Engineer: The target is a bacterial DUF4242 domain-containing protein: MKTIQIILVLIVFTMHYTQAQQKNQSAIKNNDSMKTYVIERIIPGAGNLTPEQLKAISQTSCTVLKEMGPRISWQHSYVTGDKVYCVYKAENKETIDEHAKKGGFPANSVNEVATIISPVTAEQ

The starting binder is a nanobody: EVQLVESGGGLVQPGRSLTLSCAASGFTIDSDVLGWYRQAPGKQRELVAAIGKDKIQYADSVKGRFTISRDNAKNSIYLQMNSLRPEDTALYYCAAFRLRSLRTYWGQGTQVTVSS

The two are predicted to dock like this:
Amino acid sequence: MKTIQIILVLIVFTMHYTQAQQKNQSAIKNNDSMKTYVIERIIPGAGNLTPEQLKAISQTSCTVLKEMGPRISWQHSYVTGDKVYCVYKAENKETIDEHAKKGGFPANSVNEVATIISPVTAEQ
Amino acid sequence: EVQLVESGGGLVQPGRSLTLSCAASGFTIDSDVLGWYRQAPGKQRELVAAIGKDKIQYADSVKGRFTISRDNAKNSIYLQMNSLRPEDTALYYCAAFRLRSLRTYWGQGTQVTVSS
């Protein structure tokens, strides 16, 4: 009786451990399948938007992203005089286009990031 | 239906002046950001001037020569273009970014040609 109970406990523990590893590997694989995009948006007078207006725009973007789920993730955006350059992670370009369509945001170009460089790159 | 209709383009001699108008319909411009863009043959479309709630922005190439203005009562924006040069020759577009829809709307453009 004790030997059978120990075996059953080990089997259950092994099954839970294996299940946790599969979930972790799936999460890692999903992150590896995400691509980084830079989206150029032509917005006349973007640099003249107030902090309150930028907050409202950001809230709309987050609402759309919540509806779309984990297949798209907003990293940050650079607001210039008349353009906004948005950095997103997404499964593919079609997902980026879907976000733009649902939110109304212009997506004048969508470019997949091949690599990122910085001053650290000069030291490698 | 949101529409932007440009007018006032034409052929002018260098050094002369021209005023462009953009009439908006389907929305009121008083809460939105609007601007003038231009596109010369073989070049990319570029911002000329933009007007927001509190701020005005000009491209460096037109500062001191061009003035953007807004008339909320006429639901229109204007571009006063003084001291025109041949390099100002372009198709001029009115554009609006509407905060309610988060969309950029474009007019069909009006041609300005500066030539002797």

Numbering runs sequentially along each chain, with no antibody scheme. How does the binder sit?

Analyst: Every structure and outcome here is a computed prediction rather than a measurement. The binder's CDR3 loop lays Phe97, Leu99 and Leu102 across a largely hydrophobic target patch including Ile43, Ile57 and Phe105. CDR1 and CDR2 meet the target loop from Pro44 to Leu49, while framework residues Tyr37, Leu47 and Trp106 cover the target's Ile42 and Asp82.

Engineer: In CDR1, Val33 rests against target Pro44, Gly45 and Leu49. If p.Val33Asn were the only change, would binding remain the same?

Analyst: No, it is predicted to increase, and this variant becomes the baseline. Asn33 hydrogen-bonds to the backbone of target Pro44 and Gly45. That apparently outweighs losing binder Lys55's backbone hydrogen bond to target Asn48, and the contacts of binder Ala95 and Thr104 with target Pro44.

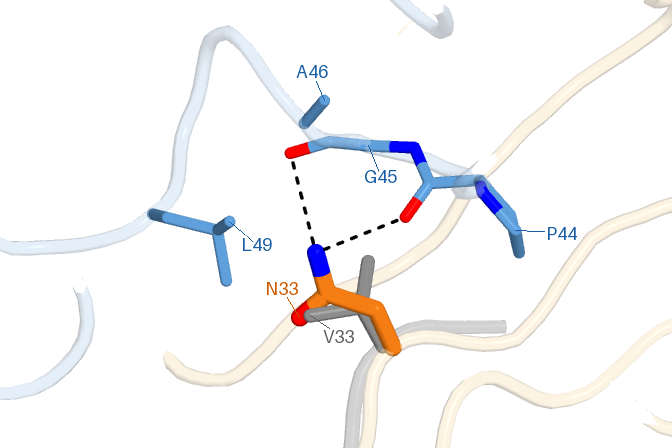
The p.Val33Asn change, with the old side chain gray, the new one orange, and target Pro44, Gly45, Ala46 and Leu49 blue. Each close-up shows one of several predicted models, with close polar atoms joined by dashes; the text goes by what most predictions agree on, which may be fewer bonds.

Engineer: In CDR3, Leu99 contacts target Gln53 and Ile57, while Ser101 grazes target Gly103 and Gly104. Is binding better with p.Leu99Phe and p.Ser101Pro?

Analyst: No, it is predicted to be far worse, with no reliable placement of the binder. Proline may restrict the loop's backbone unfavorably, but the two changes cannot be separated here.

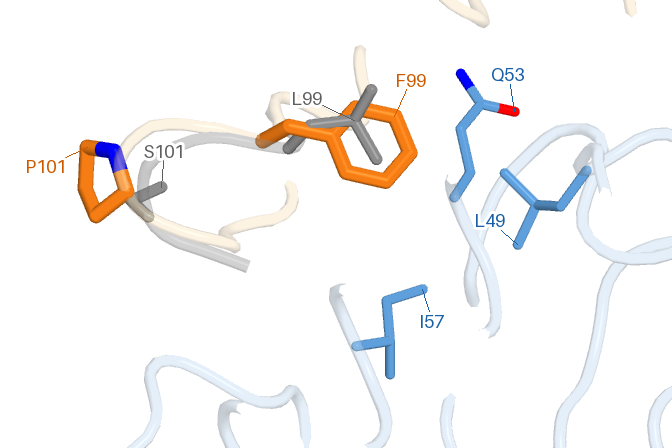
The p.Leu99Phe and p.Ser101Pro changes, with target Leu49, Gln53 and Ile57.

Engineer: CDR3's Leu102 nestles against target Ile57, Thr60 and Phe105. Does p.Leu102Gly do anything to binding?

Analyst: Yes, it weakens predicted binding. Gly102 only brushes target Gly104, Phe105 and Pro106. Removing the side chain probably leaves the hydrophobic patch uncovered and loosens the loop.

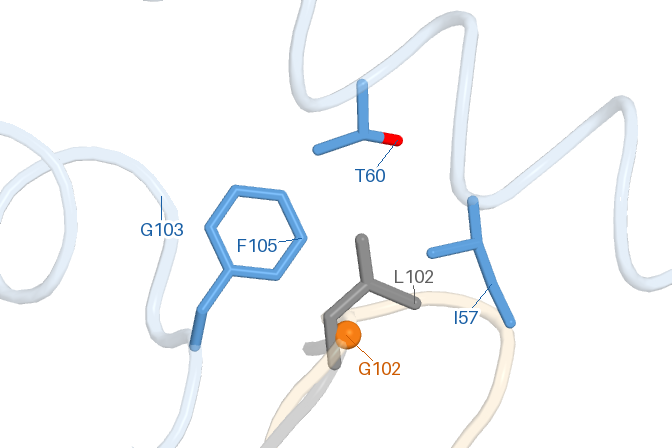
The p.Leu102Gly change, with target Ile57, Thr60 and Phe105.

Engineer: Back at Ser101, which grazes the two target glycines, would binding stay the same with p.Ser101Asn alone?

Analyst: Yes, the prediction is about the same, so the baseline keeps serine. Asn101 touches those glycines just as lightly, suggesting that neither polar side chain contributes much.

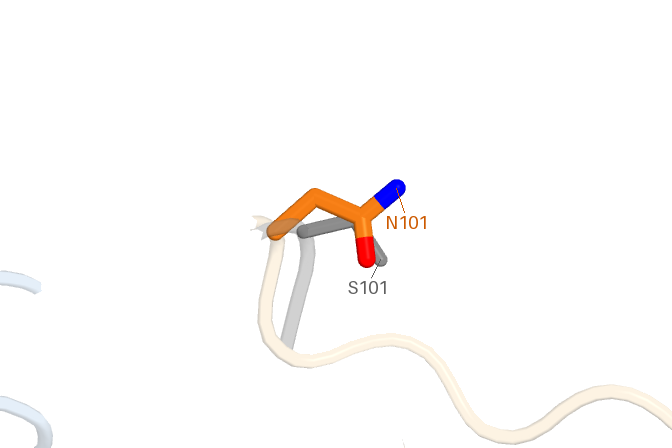
The p.Ser101Asn change, with no target residue near enough to draw.

Engineer: CDR2's Ile56 has no persistent target contact, and CDR3's Thr104 hydrogen-bonds to the backbone of target Ile42. Does the nanobody bind better with p.Ile56Val and p.Thr104Glu?

Analyst: No, modelled binding is much worse, and no dependable pose emerges. Glutamate lacks threonine's hydroxyl donor and would bring a charge near the target backbone. That is a plausible cause, though Val56 may contribute.

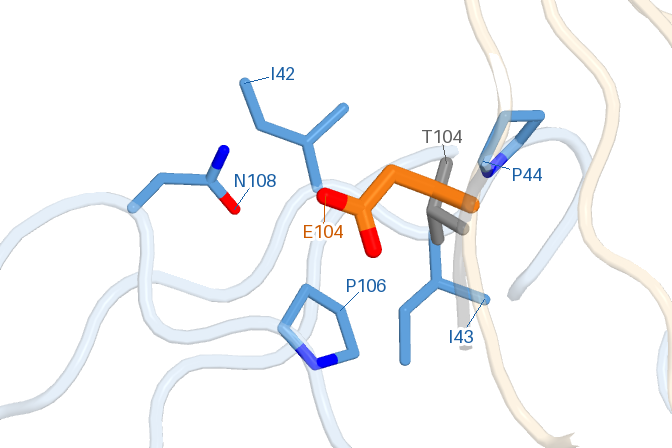
The p.Thr104Glu change, with target Ile42, Pro44 and Pro106.

Engineer: In CDR2, Lys55 leans on target Asn48, and Gln57 on target Gly81. Do p.Lys55Ser and p.Gln57Glu have any effect?

Analyst: Yes, they weaken computed binding. Ser55 still meets target Asn48, but Glu57 only skims that residue and target Gly81, and binder Phe97 loses contact with target Pro44. The more negative CDR2 may be a poor neighbor for target Asp82.

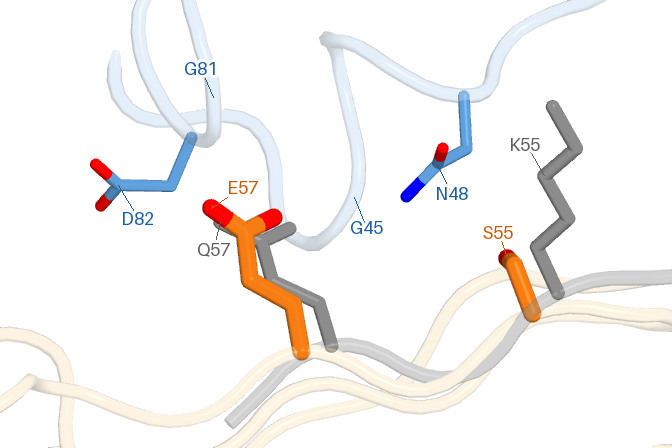
The p.Lys55Ser and p.Gln57Glu changes, with target Asn48, Gly81 and Asp82.

Engineer: CDR1's Asp32 makes no lasting contact, and binder Leu99 lies against target Gln53 and Ile57. With p.Asp32Asn and p.Leu99Phe, would binding be unchanged?

Analyst: No, it is expected to increase, and both changes join the baseline. Asn32 stays off the target, while Phe99 meets target Leu49 and Gln53. The larger ring may fit that surface better, though removing Asp32's charge could also matter. Since Phe99 is tolerated here, Pro101 becomes the likelier cause of the earlier failure.

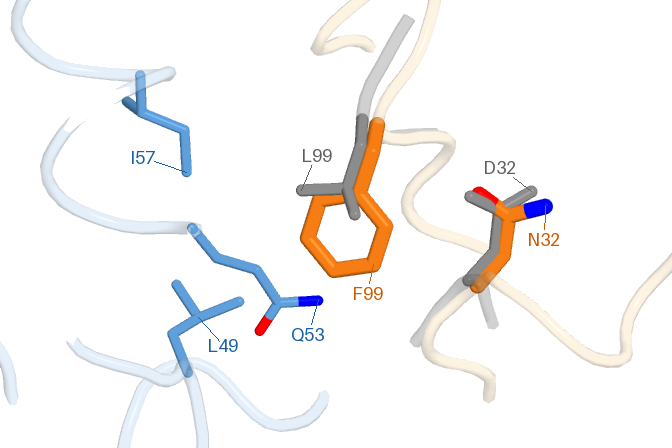
The p.Asp32Asn and p.Leu99Phe changes, with target Leu49, Gln53 and Ile57.

Engineer: CDR1's Leu34 just reaches target Pro44, and CDR3's Arg103 rests on target Gly104. Is binding better with p.Leu34Ile and p.Arg103Lys?

Analyst: No, it is far worse in the prediction. Ile34 has no consistent contact, while Lys103 still rests on target Gly104. Those small differences do not explain so large a drop.

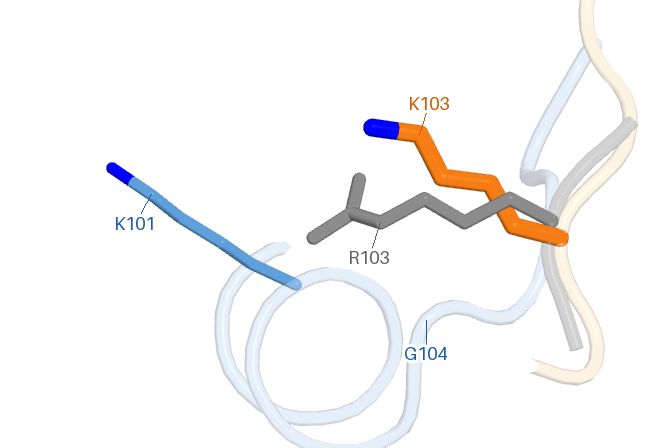
The p.Arg103Lys change, with target Lys101 and Gly104.

Engineer: Given Leu34's faint contact with target Pro44, does p.Leu34Ile do anything by itself?

Analyst: Yes, it weakens predicted binding, though less than the pair does, implying that Lys103 adds to the harm there. The faint contact again disappears. Isoleucine branches close to the backbone and may disturb how CDR1 sits.

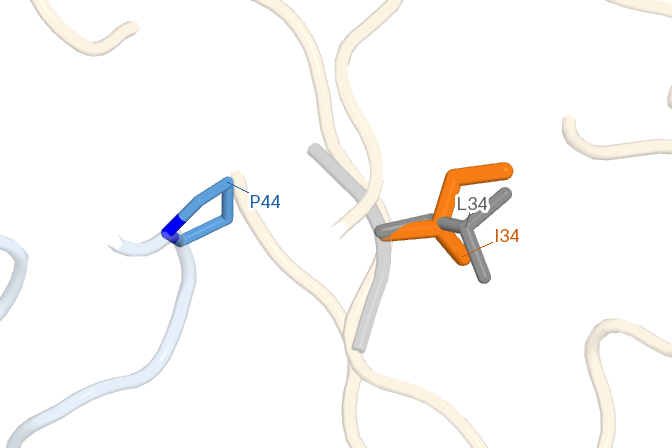
The p.Leu34Ile change, with target Pro44.

Engineer: Take that same Leu34 along with CDR2's Gly52, which has no regular target contact. Would binding remain the same with p.Leu34Met and p.Gly52Ala?

Analyst: No, it is computed to increase, making this variant the baseline. Met34 lightly touches target Pro44, and Ala52 just reaches target Asn48. Flexible methionine and an added methyl group may refine the local fit, but neither can be credited alone.

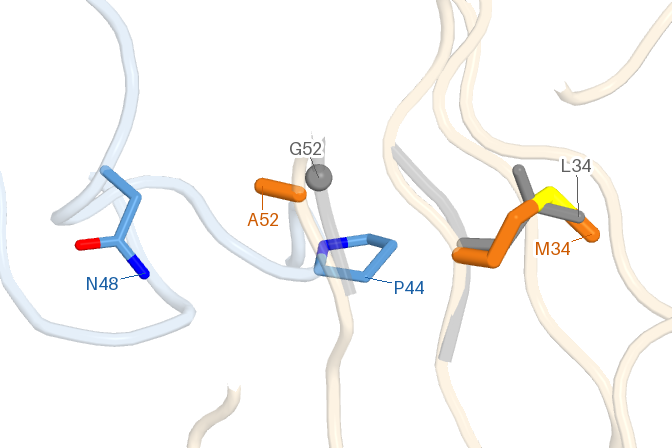
The p.Leu34Met and p.Gly52Ala changes, with target Pro44 and Asn48.

Engineer: Binder Phe99 now lies against target Gln53, Ala56 and Ile57. Does the nanobody bind better with p.Phe99Val?

Analyst: No, predicted binding is worse. Val99 keeps target Gln53 and Ile57 but loses Ala56, so it probably covers too little of the target helix.

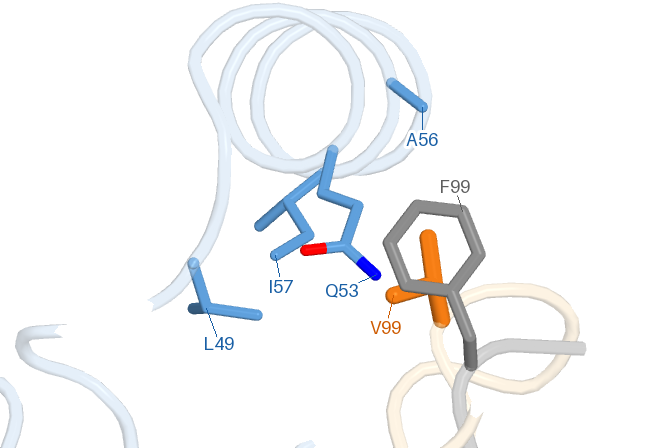
The p.Phe99Val change, with target Leu49, Gln53, Ala56 and Ile57.

Engineer: In CDR3, Arg98 has no stable target contact, while Leu102 still meets target Ile57, Thr60 and Phe105. Do p.Arg98Val and p.Leu102Gly affect binding?

Analyst: Yes, they greatly weaken modelled binding. Val98 stays off the target, and Gly102 merely brushes target Phe105. Glycine is already unfavorable by itself, so lost hydrophobic packing is a likely cause, with Val98's share unknown.

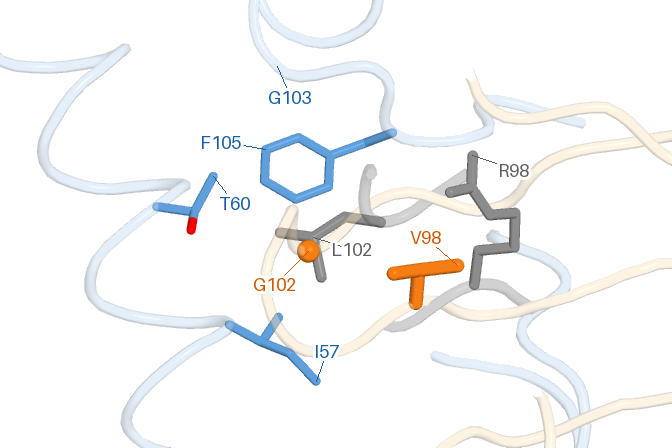
The p.Arg98Val and p.Leu102Gly changes, with target Ile57, Thr60 and Phe105.

Engineer: Binder Phe97 covers target Ile43, Pro44 and Ile57, adjoining the patch under Leu102. With p.Phe97Met and p.Leu102Phe, would binding hold steady?

Analyst: No, it is predicted to fall sharply. Met97 contacts target Ile43, Pro44 and Leu49, and Phe102 contacts target Ile43, Ile57, Val84 and Phe105. The backbones of binder Arg100 and Arg103 gain hydrogen bonds to target Thr60 and Gly104 respectively, but binder Thr104 loses its bond to target Ile42. Relocating the aromatic ring seems to shift CDR3 in a way the new contacts cannot repay.

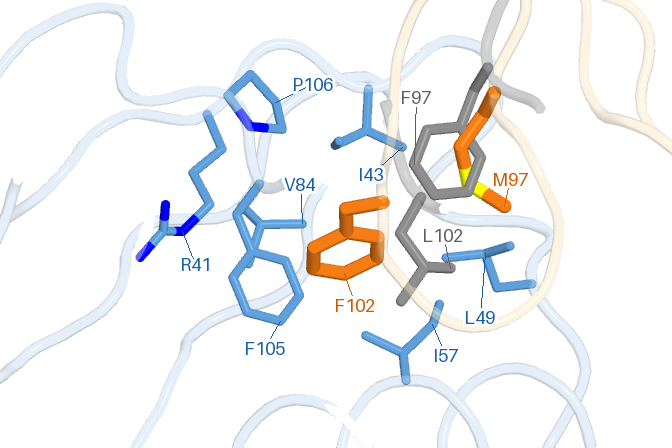
The p.Phe97Met and p.Leu102Phe changes, with target Ile43, Leu49, Ile57, Val84 and Phe105.

Engineer: In the baseline, Arg103 touches target Gly104, and Thr104 bonds to the backbone of target Ile42. Is binding better with p.Arg103His and p.Thr104Met?

Analyst: No, it is expected to be far worse. His103 still touches target Gly104, while Met104 trades the hydrogen bond for contact with target Pro44 and Pro106. Binder Ala50 also gains target Pro44, and binder Tyr37 loses its packing against target Asp82. Again, nonpolar contacts appear a poor substitute for threonine's bond, although His103 may share the blame.

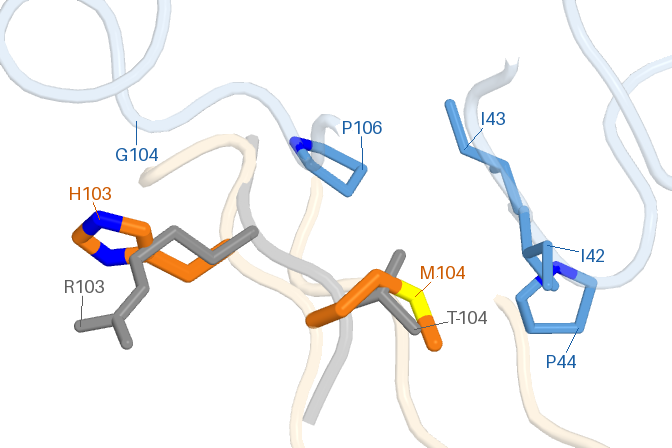
The p.Arg103His and p.Thr104Met changes, with target Ile42, Pro44, Gly104 and Pro106.

Engineer: CDR1's Gly35 skims target Pro44, and CDR2's Ala52 skims target Asn48. Do p.Gly35Val and p.Ala52Leu make any difference?

Analyst: Yes, predicted binding is much weaker, and the binder has no trustworthy pose. One or both positions probably lack room for a larger side chain, either within the nanobody or against the target loop.

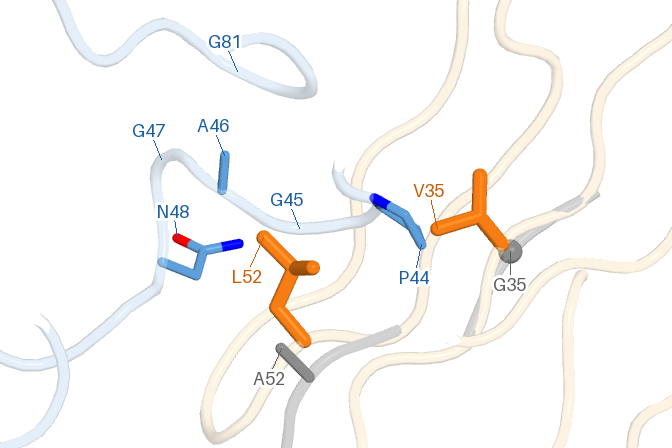
The p.Gly35Val and p.Ala52Leu changes laid onto the baseline's pose, with target Pro44 through Asn48 and Gly81.

Engineer: Binder Lys55 contacts target Asn48, and Ser101 grazes target Gly103 and Gly104. Would binding remain the same with p.Lys55Ser and p.Ser101Asn?

Analyst: No, it is computed to decrease, even though Ser55 adds a hydrogen bond to target Asn48 and binder Thr104 gains contact with target Pro106. Asn101 still only grazes the glycines. Its neutrality on an earlier baseline points toward Ser55, so lysine's length or charge may matter.

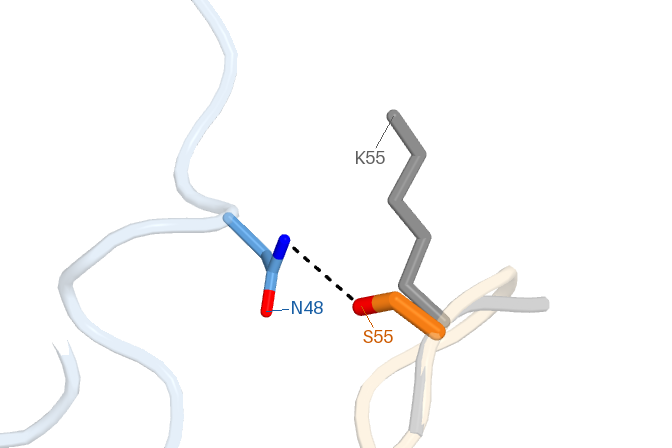
The p.Lys55Ser change, with target Asn48.

Engineer: In CDR3, Arg100 has no sustained target contact, and Arg103 lies on target Gly104. Does the nanobody bind better with p.Arg100Ser and p.Arg103Thr?

Analyst: Yes, it is predicted to bind better, and both changes are kept. Ser100 remains off the target, while Thr103 hydrogen-bonds to the backbone of target Gly104. That bond may explain the gain, though the effect of removing Arg100 is not isolated.

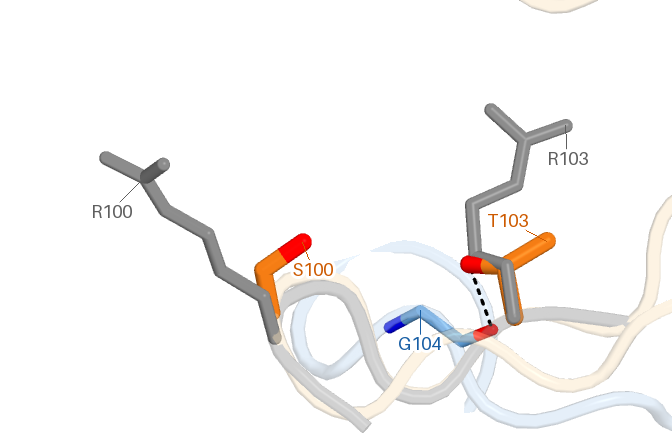
The p.Arg100Ser and p.Arg103Thr changes, with target Gly104.

Engineer: Which design is best overall?

Analyst: That last variant, which is predicted to bind far better than the start, with a confidently modelled interface. It carries p.Asp32Asn, p.Val33Asn, p.Leu34Met, p.Gly52Ala, p.Leu99Phe, p.Arg100Ser and p.Arg103Thr.

Its sequence is: EVQLVESGGGLVQPGRSLTLSCAASGFTIDSNNMGWYRQAPGKQRELVAAIAKDKIQYADSVKGRFTISRDNAKNSIYLQMNSLRPEDTALYYCAAFRFSSLTTYWGQGTQVTVSS

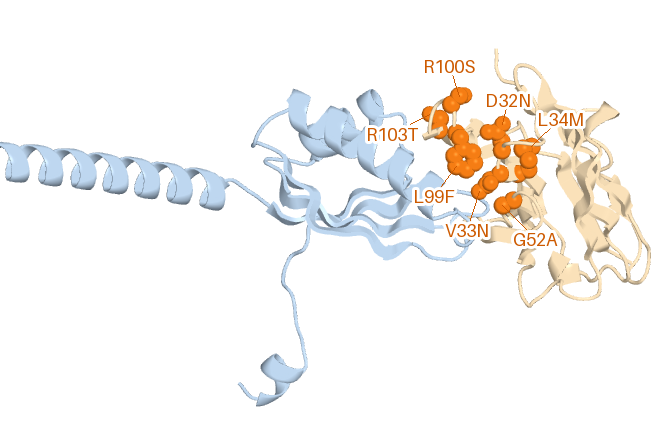
The final complex, with the target pale blue, the binder pale orange, and side chains that differ from the start as orange spheres.

Engineer: So what does this target want from a binder?

Analyst: The predictions favor a hydrophobic center bordered by hydrogen bonds to the target's backbone. Binder Phe97, Phe99 and Leu102 supply the bulk over target Ile43, Pro44, Leu49, Ile57 and Phe105. Uncharged polar side chains make up the border: Asn33 bonds to target Pro44 and Gly45, Gln57 to target Gly81, Thr103 to target Gly104, and Thr104 to target Ile42. Framework Tyr37, Leu47 and Trp106 hold target Ile42 and Asp82, and Lys55 is preferred over serine beside target Asn48.

In the binder, the predictions argue against shrinking positions 99 or 102, or placing isoleucine at 34. Less certainly, because the changes come in pairs, they disfavor proline at 101, glutamate at 57, replacing Thr104, moving the aromatic ring from 97 to 102, and bulky residues at 35 and 52.